# Designing a minibinder against a DUF86 protein

The target is a DUF86 domain-containing protein from Methylobacterium, possibly a single domain of it.

Target sequence: MAASRNPLLRLEHIRDEIRALSAATVGVAQADFLESYVLRRTTEHAVLIISEAVRALPIELTSRSPGPPWEDIRGIGNILRHDYYAVDPRVLWNILTTHLPALAPVIDRMIGEIEDQG

Its site is mostly helical, with a loop running from Y85 to D88. Hydrophobic residues such as I76, I79, V91 and I95 lie among charged ones, including R55, E71, D72 and R90.

The binder is an 84-residue helical miniprotein, starting from: GREEYRRRFEEIHRNGRSAFIQLRFLLTDPQIVAELTPEELAFLRSVVEKYSGLGEDDEVEADAALLDRMADIFYRVDQRIAAQ

A model of the two together, with the target as the first chain:
Amino acid sequence: MAASRNPLLRLEHIRDEIRALSAATVGVAQADFLESYVLRRTTEHAVLIISEAVRALPIELTSRSPGPPWEDIRGIGNILRHDYYAVDPRVLWNILTTHLPALAPVIDRMIGEIEDQG
Amino acid sequence: GREEYRRRFEEIHRNGRSAFIQLRFLLTDPQIVAELTPEELAFLRSVVEKYSGLGEDDEVEADAALLDRMADIFYRVDQRIAAQ
Repeated sequence: MAASRNPLLRLEHIRDEIRALSAATVGVAQADFLESYVLRRTTEHAVLIISEAVRALPIELTSRSPGPPWEDIRGIGNILRHDYYAVDPRVLWNILTTHLPALAPVIDRMIGEIEDQG
Repeated sequence: GREEYRRRFEEIHRNGRSAFIQLRFLLTDPQIVAELTPEELAFLRSVVEKYSGLGEDDEVEADAALLDRMADIFYRVDQRIAAQ
């Protein structure tokens, strides 16, 4: 019941954040990412935003959309809130280049499903 | 060097819950997986399993011997990837 307050808004936040981060990192090579303080901190903040929005989604909604590692997405945000120095930059790179691109179409589909119900 | 890498690695992965979350992500990386022997992959998966039942509020330090082994593995993997 706690997540009945506008899951569409949360999904839109996730979608927009993925798009913004993708635009900010277009064409970035892994070596440049690992050496860039700005890109690492930008990615950390975006992942935290995405993780918090995922935590706010109803659990039954994410359960109906298997594939994304929902629990790990929620968990990485907890690490970032409590100890940002303890997140491996290679993990951030993997999230940026593999997991967020894979998550994006799932989010788009979830948005469409909710909009079709209205 | 190796000693500084090992100290940093142990600092990052000292919390068992954090270690298994991050290790699950790393084991989805084909560059990393390609550099692991079957024995190393099995070991890392066993570490993930050992800590997979921890809740958000569980404060369990990872086993020091496991951290040492993990650090040795990832140091070698990092050196291999950097040489490419």

All structures and binding effects here are computed, not measured. Each mutant is built on and compared with the parent, the best design so far.

## 1. R24W

Q: Binder R24, in helix 2, lies against target D72 and forms a salt bridge with it. Does R24W hurt binding?

A: Yes, predicted binding suffers badly, and no reliable pose emerges. Tryptophan cannot pair with the carboxylate, and its bulky ring may fit poorly here.

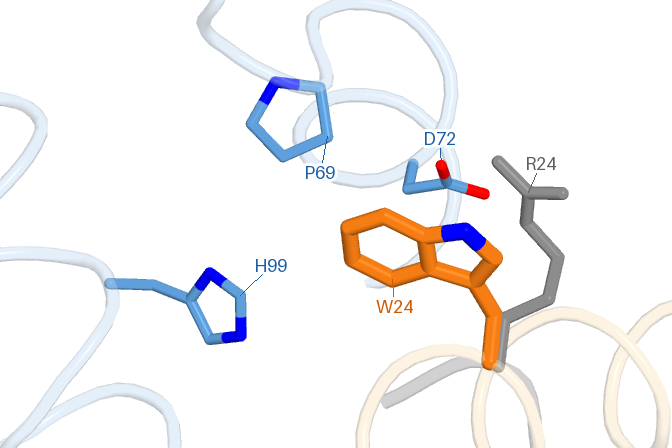
R24W is shown near target P69, D72 and H99, with the old side chain gray, the new one orange and target residues blue. Each close-up shows one of several predicted models, with close polar atoms joined by dashes; the description keeps to bonds found in a majority of the models.

## 2. Y5F

Q: Binder Y5, in helix 1, just grazes target R90. With Y5F, is binding tightened or loosened?

A: Greatly loosened, by the look of the prediction, which leaves the binder's placement uncertain. Only a hydroxyl is removed. It may offer R90 a polar partner, but so faint a contact hardly explains the loss.

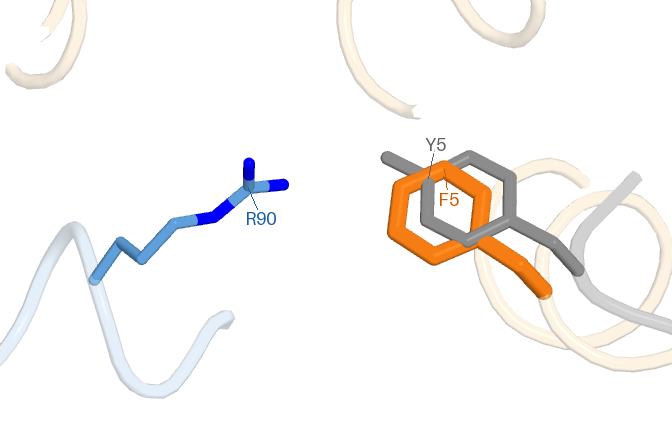
Y5F is shown beside target R90.

## 3. R2K

Q: Binder R2, in helix 1, has no lasting contact with the target. Is R2K an improvement over the parent?

A: No, it is predicted to be on par. Lysine keeps the charge and likewise stays clear of the target. The parent stays.

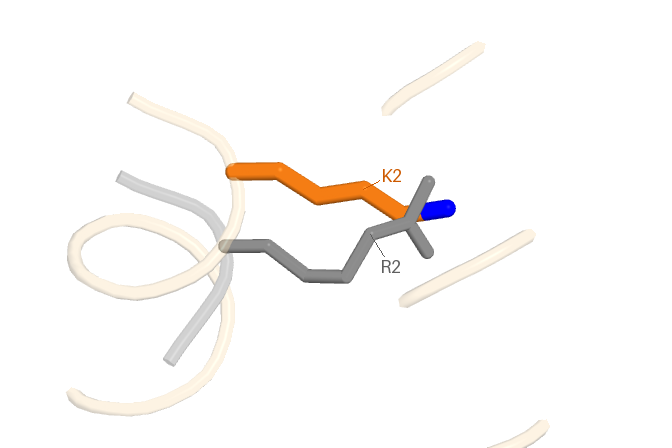
R2K is shown with no target residue close enough to draw.

## 4. L26M

Q: Binder L26, in helix 2, rests on target R90 and V91. Would L26M be worth keeping?

A: Not especially; computed binding barely changes. Methionine keeps V91 and trades R90 for target D88, so either hydrophobic side chain seems to serve.

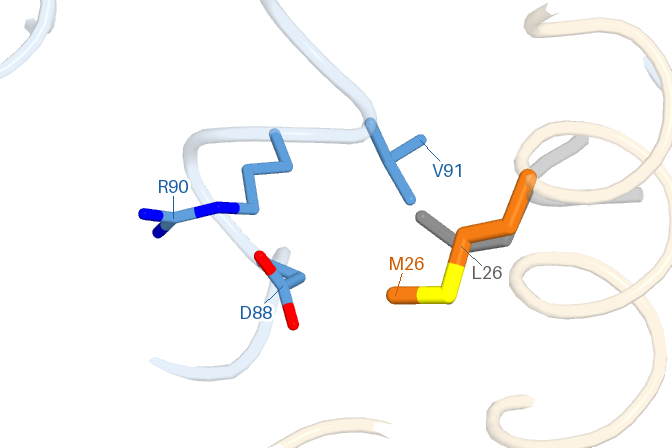
L26M is shown with target D88, R90 and V91.

## 5. G16A/R17Y

Q: In binder helix 2, G16 makes no consistent target contact and R17 brushes target G75. What happens to binding with G16A/R17Y?

A: It is predicted to improve, and this mutant becomes the parent. Y17 settles on G75, whose lack of a side chain leaves room for a ring. A16 stays off the target but may steady the helix. Either substitution, or both, could be responsible.

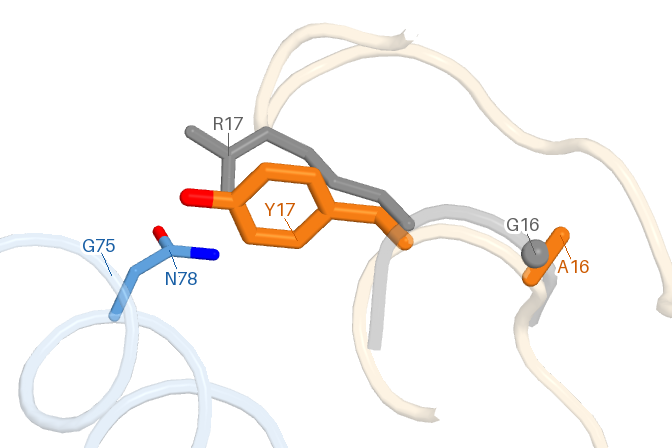
G16A/R17Y is shown near target G75 and N78.

## 6. F20K

Q: Binder F20, in helix 2, does not regularly touch the target. Does F20K hurt binding?

A: No, it helps in the prediction and is carried forward. K20 makes no firm contact in this mutant either, though binder I21 now reaches target D72. A positive charge plausibly suits the acidic patch of target E71 and D72.

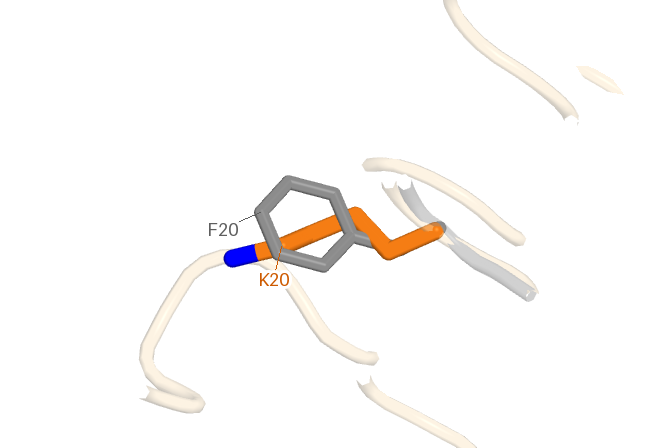
F20K is shown with no target residue near enough to include.

## 7. R8S

Q: Binder R8, in helix 1, initially hydrogen-bonded to the backbone of target Y85 but has no stable contact in the parent. Does R8S tighten or loosen binding?

A: Seemingly neither, as modelled. Serine also makes no lasting contact, suggesting that the arginine is dispensable. The parent is unchanged.

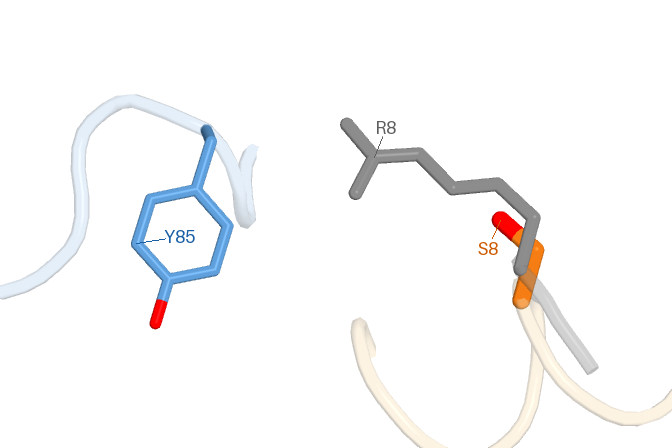
R8S is shown near target Y85.

## 8. F25A

Q: Binder F25, in helix 2, nestles among target D72, I76, V91, I95 and H99. Is F25A an improvement over the parent?

A: No, it is a large step backward in predicted binding. Alanine reaches only V91, while binder I21 loses target I76 and binder R24 stops packing against D72. The ring probably fills a hydrophobic hollow and seats the surrounding helix.

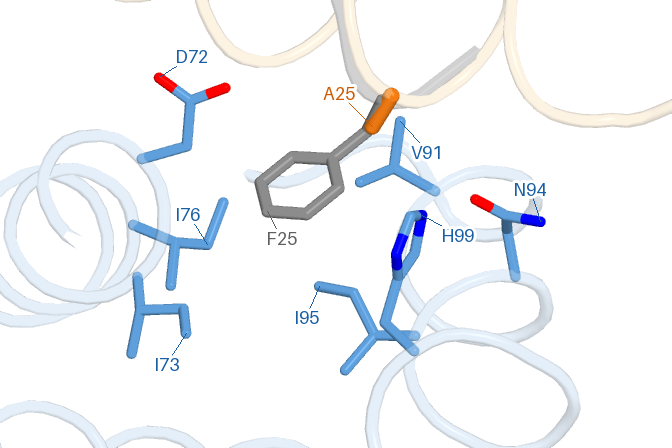
F25A is shown amid target D72, I76, V91, I95 and H99.

## 9. D29N/E56K

Q: In the binder's loops, D29 skims target N94, while E56 forms a salt bridge with target R55 and leans on N78. Would D29N/E56K be worth adopting?

A: No, predicted binding declines. N29 and the backbone of binder F25 gain hydrogen bonds to N94. K56 still touches N78 but loses the salt bridge. Placing a positive charge near R55 is the likelier cost, though neither substitution is tested alone.

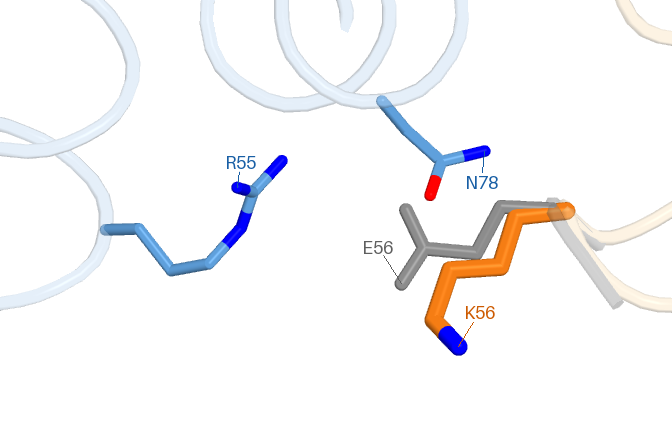
E56K is shown with target R55 and N78.

## 10. R8M

Q: Binder R8 still has no steady partner on the target. What happens to binding if we go with R8M?

A: It gets weaker in the model. M8 packs against target D88, and binder Y5 and F25 gain contacts, but binder L26 loses target R90 and binder T28 loses its hydrogen bond to N94. Since serine is tolerated, the missing charge is an unlikely cause; methionine may instead nudge the binder out of position.

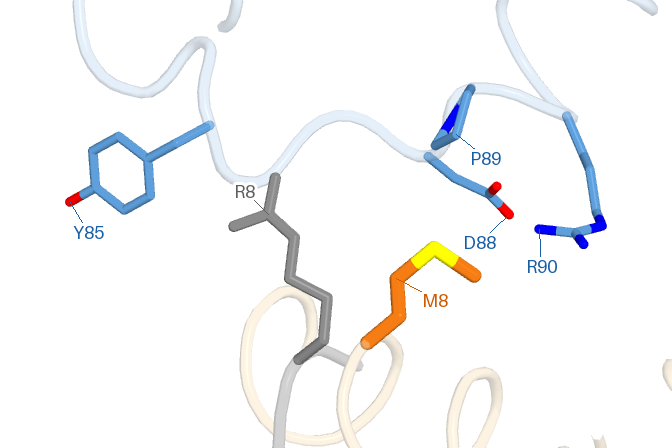
R8M is shown near target Y85, D88, P89 and R90.

## 11. Q22F

Q: Binder Q22, in helix 2, lies on target V87 and V91 and hydrogen-bonds to the D88 backbone. Does Q22F hurt binding?

A: Yes, severely in the prediction, with no trustworthy pose remaining. Phenylalanine cannot make that hydrogen bond and probably crowds the target's loop.

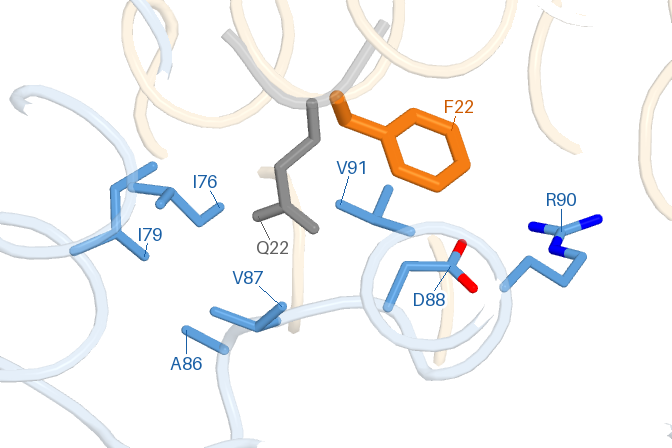
Q22F is laid onto the parent's pose, near target I79, A86, V87, D88 and V91.

## 12. S18G/E56N

Q: Binder S18, in helix 2, sits against target I79, and loop residue E56 contacts target R55 and N78. With S18G/E56N, is binding tightened or loosened?

A: Loosened, going by the prediction. G18 hardly reaches I79, N56 lets go of the target, and binder T28 loses its hydrogen bonds to target N94 and H99. The R55 salt bridge is missing here as in D29N/E56K, which points to E56, but glycine may also destabilize the helix.

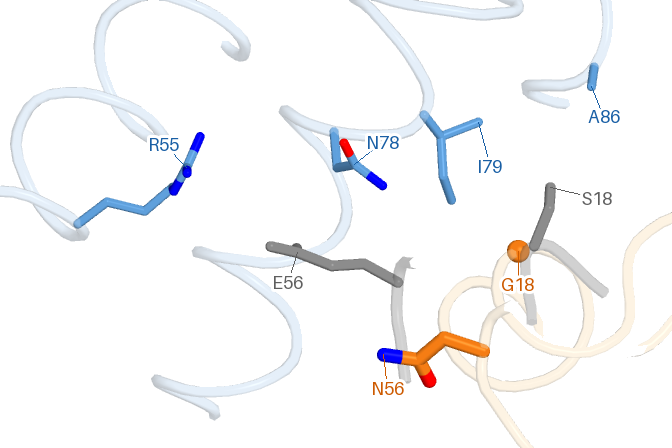
S18G/E56N is shown with target R55, N78, I79 and A86.

## 13. H13Y

Q: Binder H13, in helix 1, makes only glancing contact with target D88. Is H13Y an improvement over the parent?

A: Yes, a predicted improvement, and it becomes the parent. Y13 packs against D88 and hydrogen-bonds to it, probably helped by tyrosine's longer reach. That apparently outweighs binder I21 losing target I76 and binder Q22 losing V87.

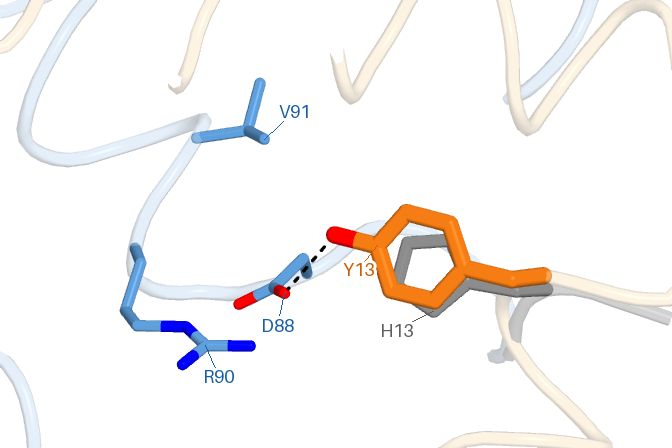
H13Y is shown with target D88, R90 and V91.

## 14. I21R

Q: Binder I21, in helix 2, covers target D72, G75 and I79. Would I21R be worth keeping?

A: No, computed binding declines. The binder takes a different pose, with R21 against target H45 and I49. A long, charged side chain seems ill suited to the close, largely nonpolar fit over G75 and I79.

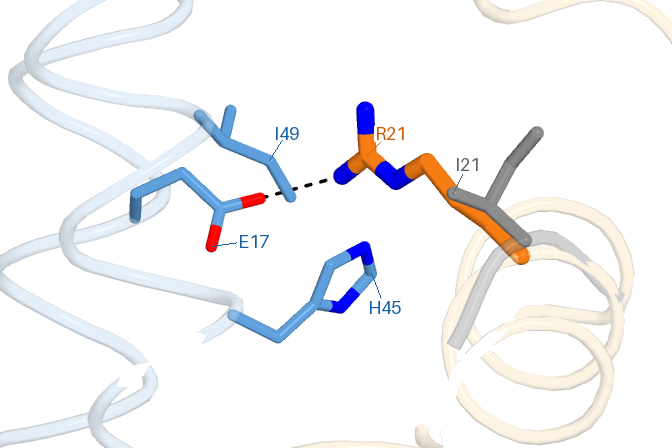
I21R is shown near target E17, H45 and I49, with the parent laid onto the mutant's pose.

## 15. D29S

Q: Binder loop residue D29 lightly touches target N94. What happens to binding with D29S?

A: Nothing really; the prediction is roughly unchanged, and the parent stays. Serine touches N94 just as lightly, so the charge here seems unimportant.

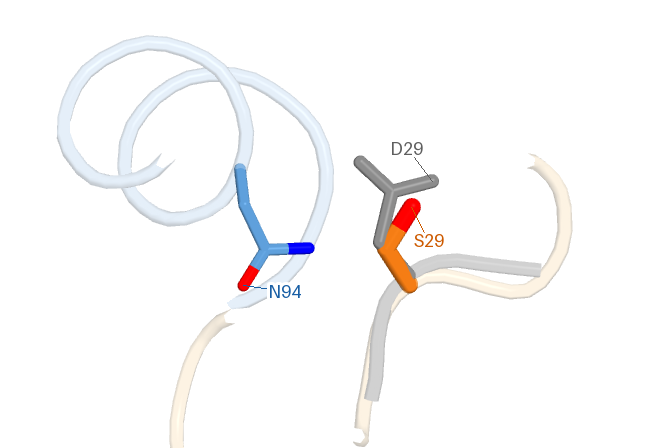
D29S is shown beside target N94.

## 16. I12M/R24Y

Q: Binder I12, in helix 1, rests on target A86 and D88, while R24 now forms salt bridges with target E71 and D72. Does I12M/R24Y hurt binding?

A: No, predicted binding is essentially unchanged, and the parent stays. M12 keeps the same partners. Y24 packs on target P69 and D72, but its salt bridges are gone, as is one between binder K20 and E71. New packing may compensate, or M12 may mask a cost. The lost charge may therefore not fully explain R24W, which was made in an earlier parent.

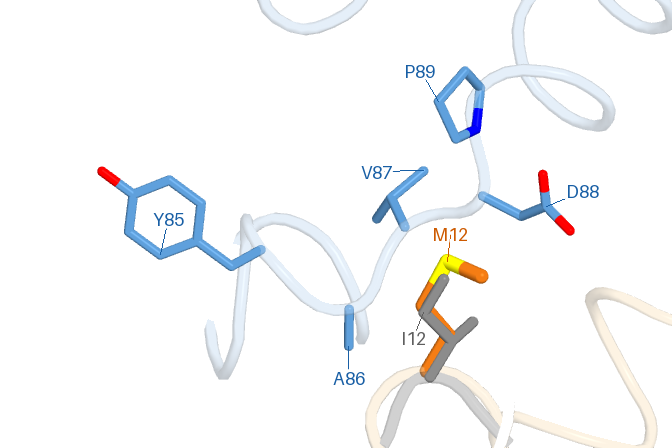
I12M is shown along target Y85, A86, V87, D88 and P89.

## What this target wants

The best design carries H13Y/G16A/R17Y/F20K. Its interface is confidently modelled, and its predicted binding is far better than at the start.

Final sequence: GREEYRRRFEEIYRNAYSAKIQLRFLLTDPQIVAELTPEELAFLRSVVEKYSGLGEDDEVEADAALLDRMADIFYRVDQRIAAQ

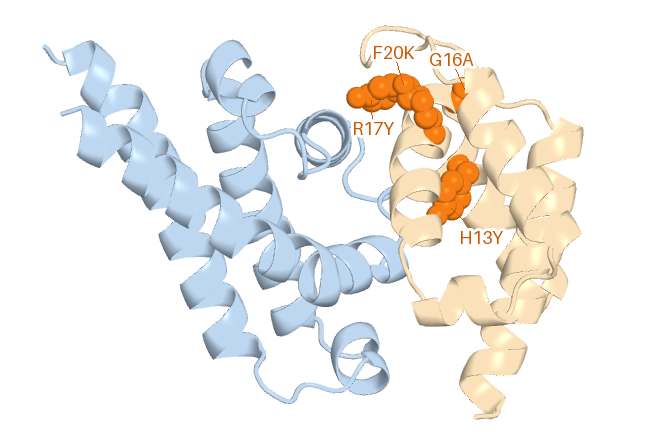
The final complex shows the target in pale blue, the binder in pale orange and side chains that differ from the start as orange spheres.

The predictions favor an interface carried by binder helix 2: a large hydrophobic ring at 25 against target I76, V91 and I95, a nonpolar side chain at 21 over target G75 and I79, and glutamine at 22 bonding to the target's loop backbone. Leucine or methionine serves at 26.

Around this core, they favor binder tyrosines at 13, for target D88, and at 5, which hydrogen-bonds to target R90 in the final model. Binder A16 and Y17 are supported as a pair. Binder K20 and R24 complement target E71 and D72, although tyrosine at 24 is tolerated alongside M12. An acid at binder 56 appears to suit target R55, on evidence from double mutants only. Binder positions 2 and 29 accept the substitutions tried there alone.

The predictions argue against shrinking binder F25, removing the Y5 hydroxyl, or introducing arginine at 21, phenylalanine at 22, tryptophan at 24 or methionine at 8. A new contact is not enough if it disturbs those already in place.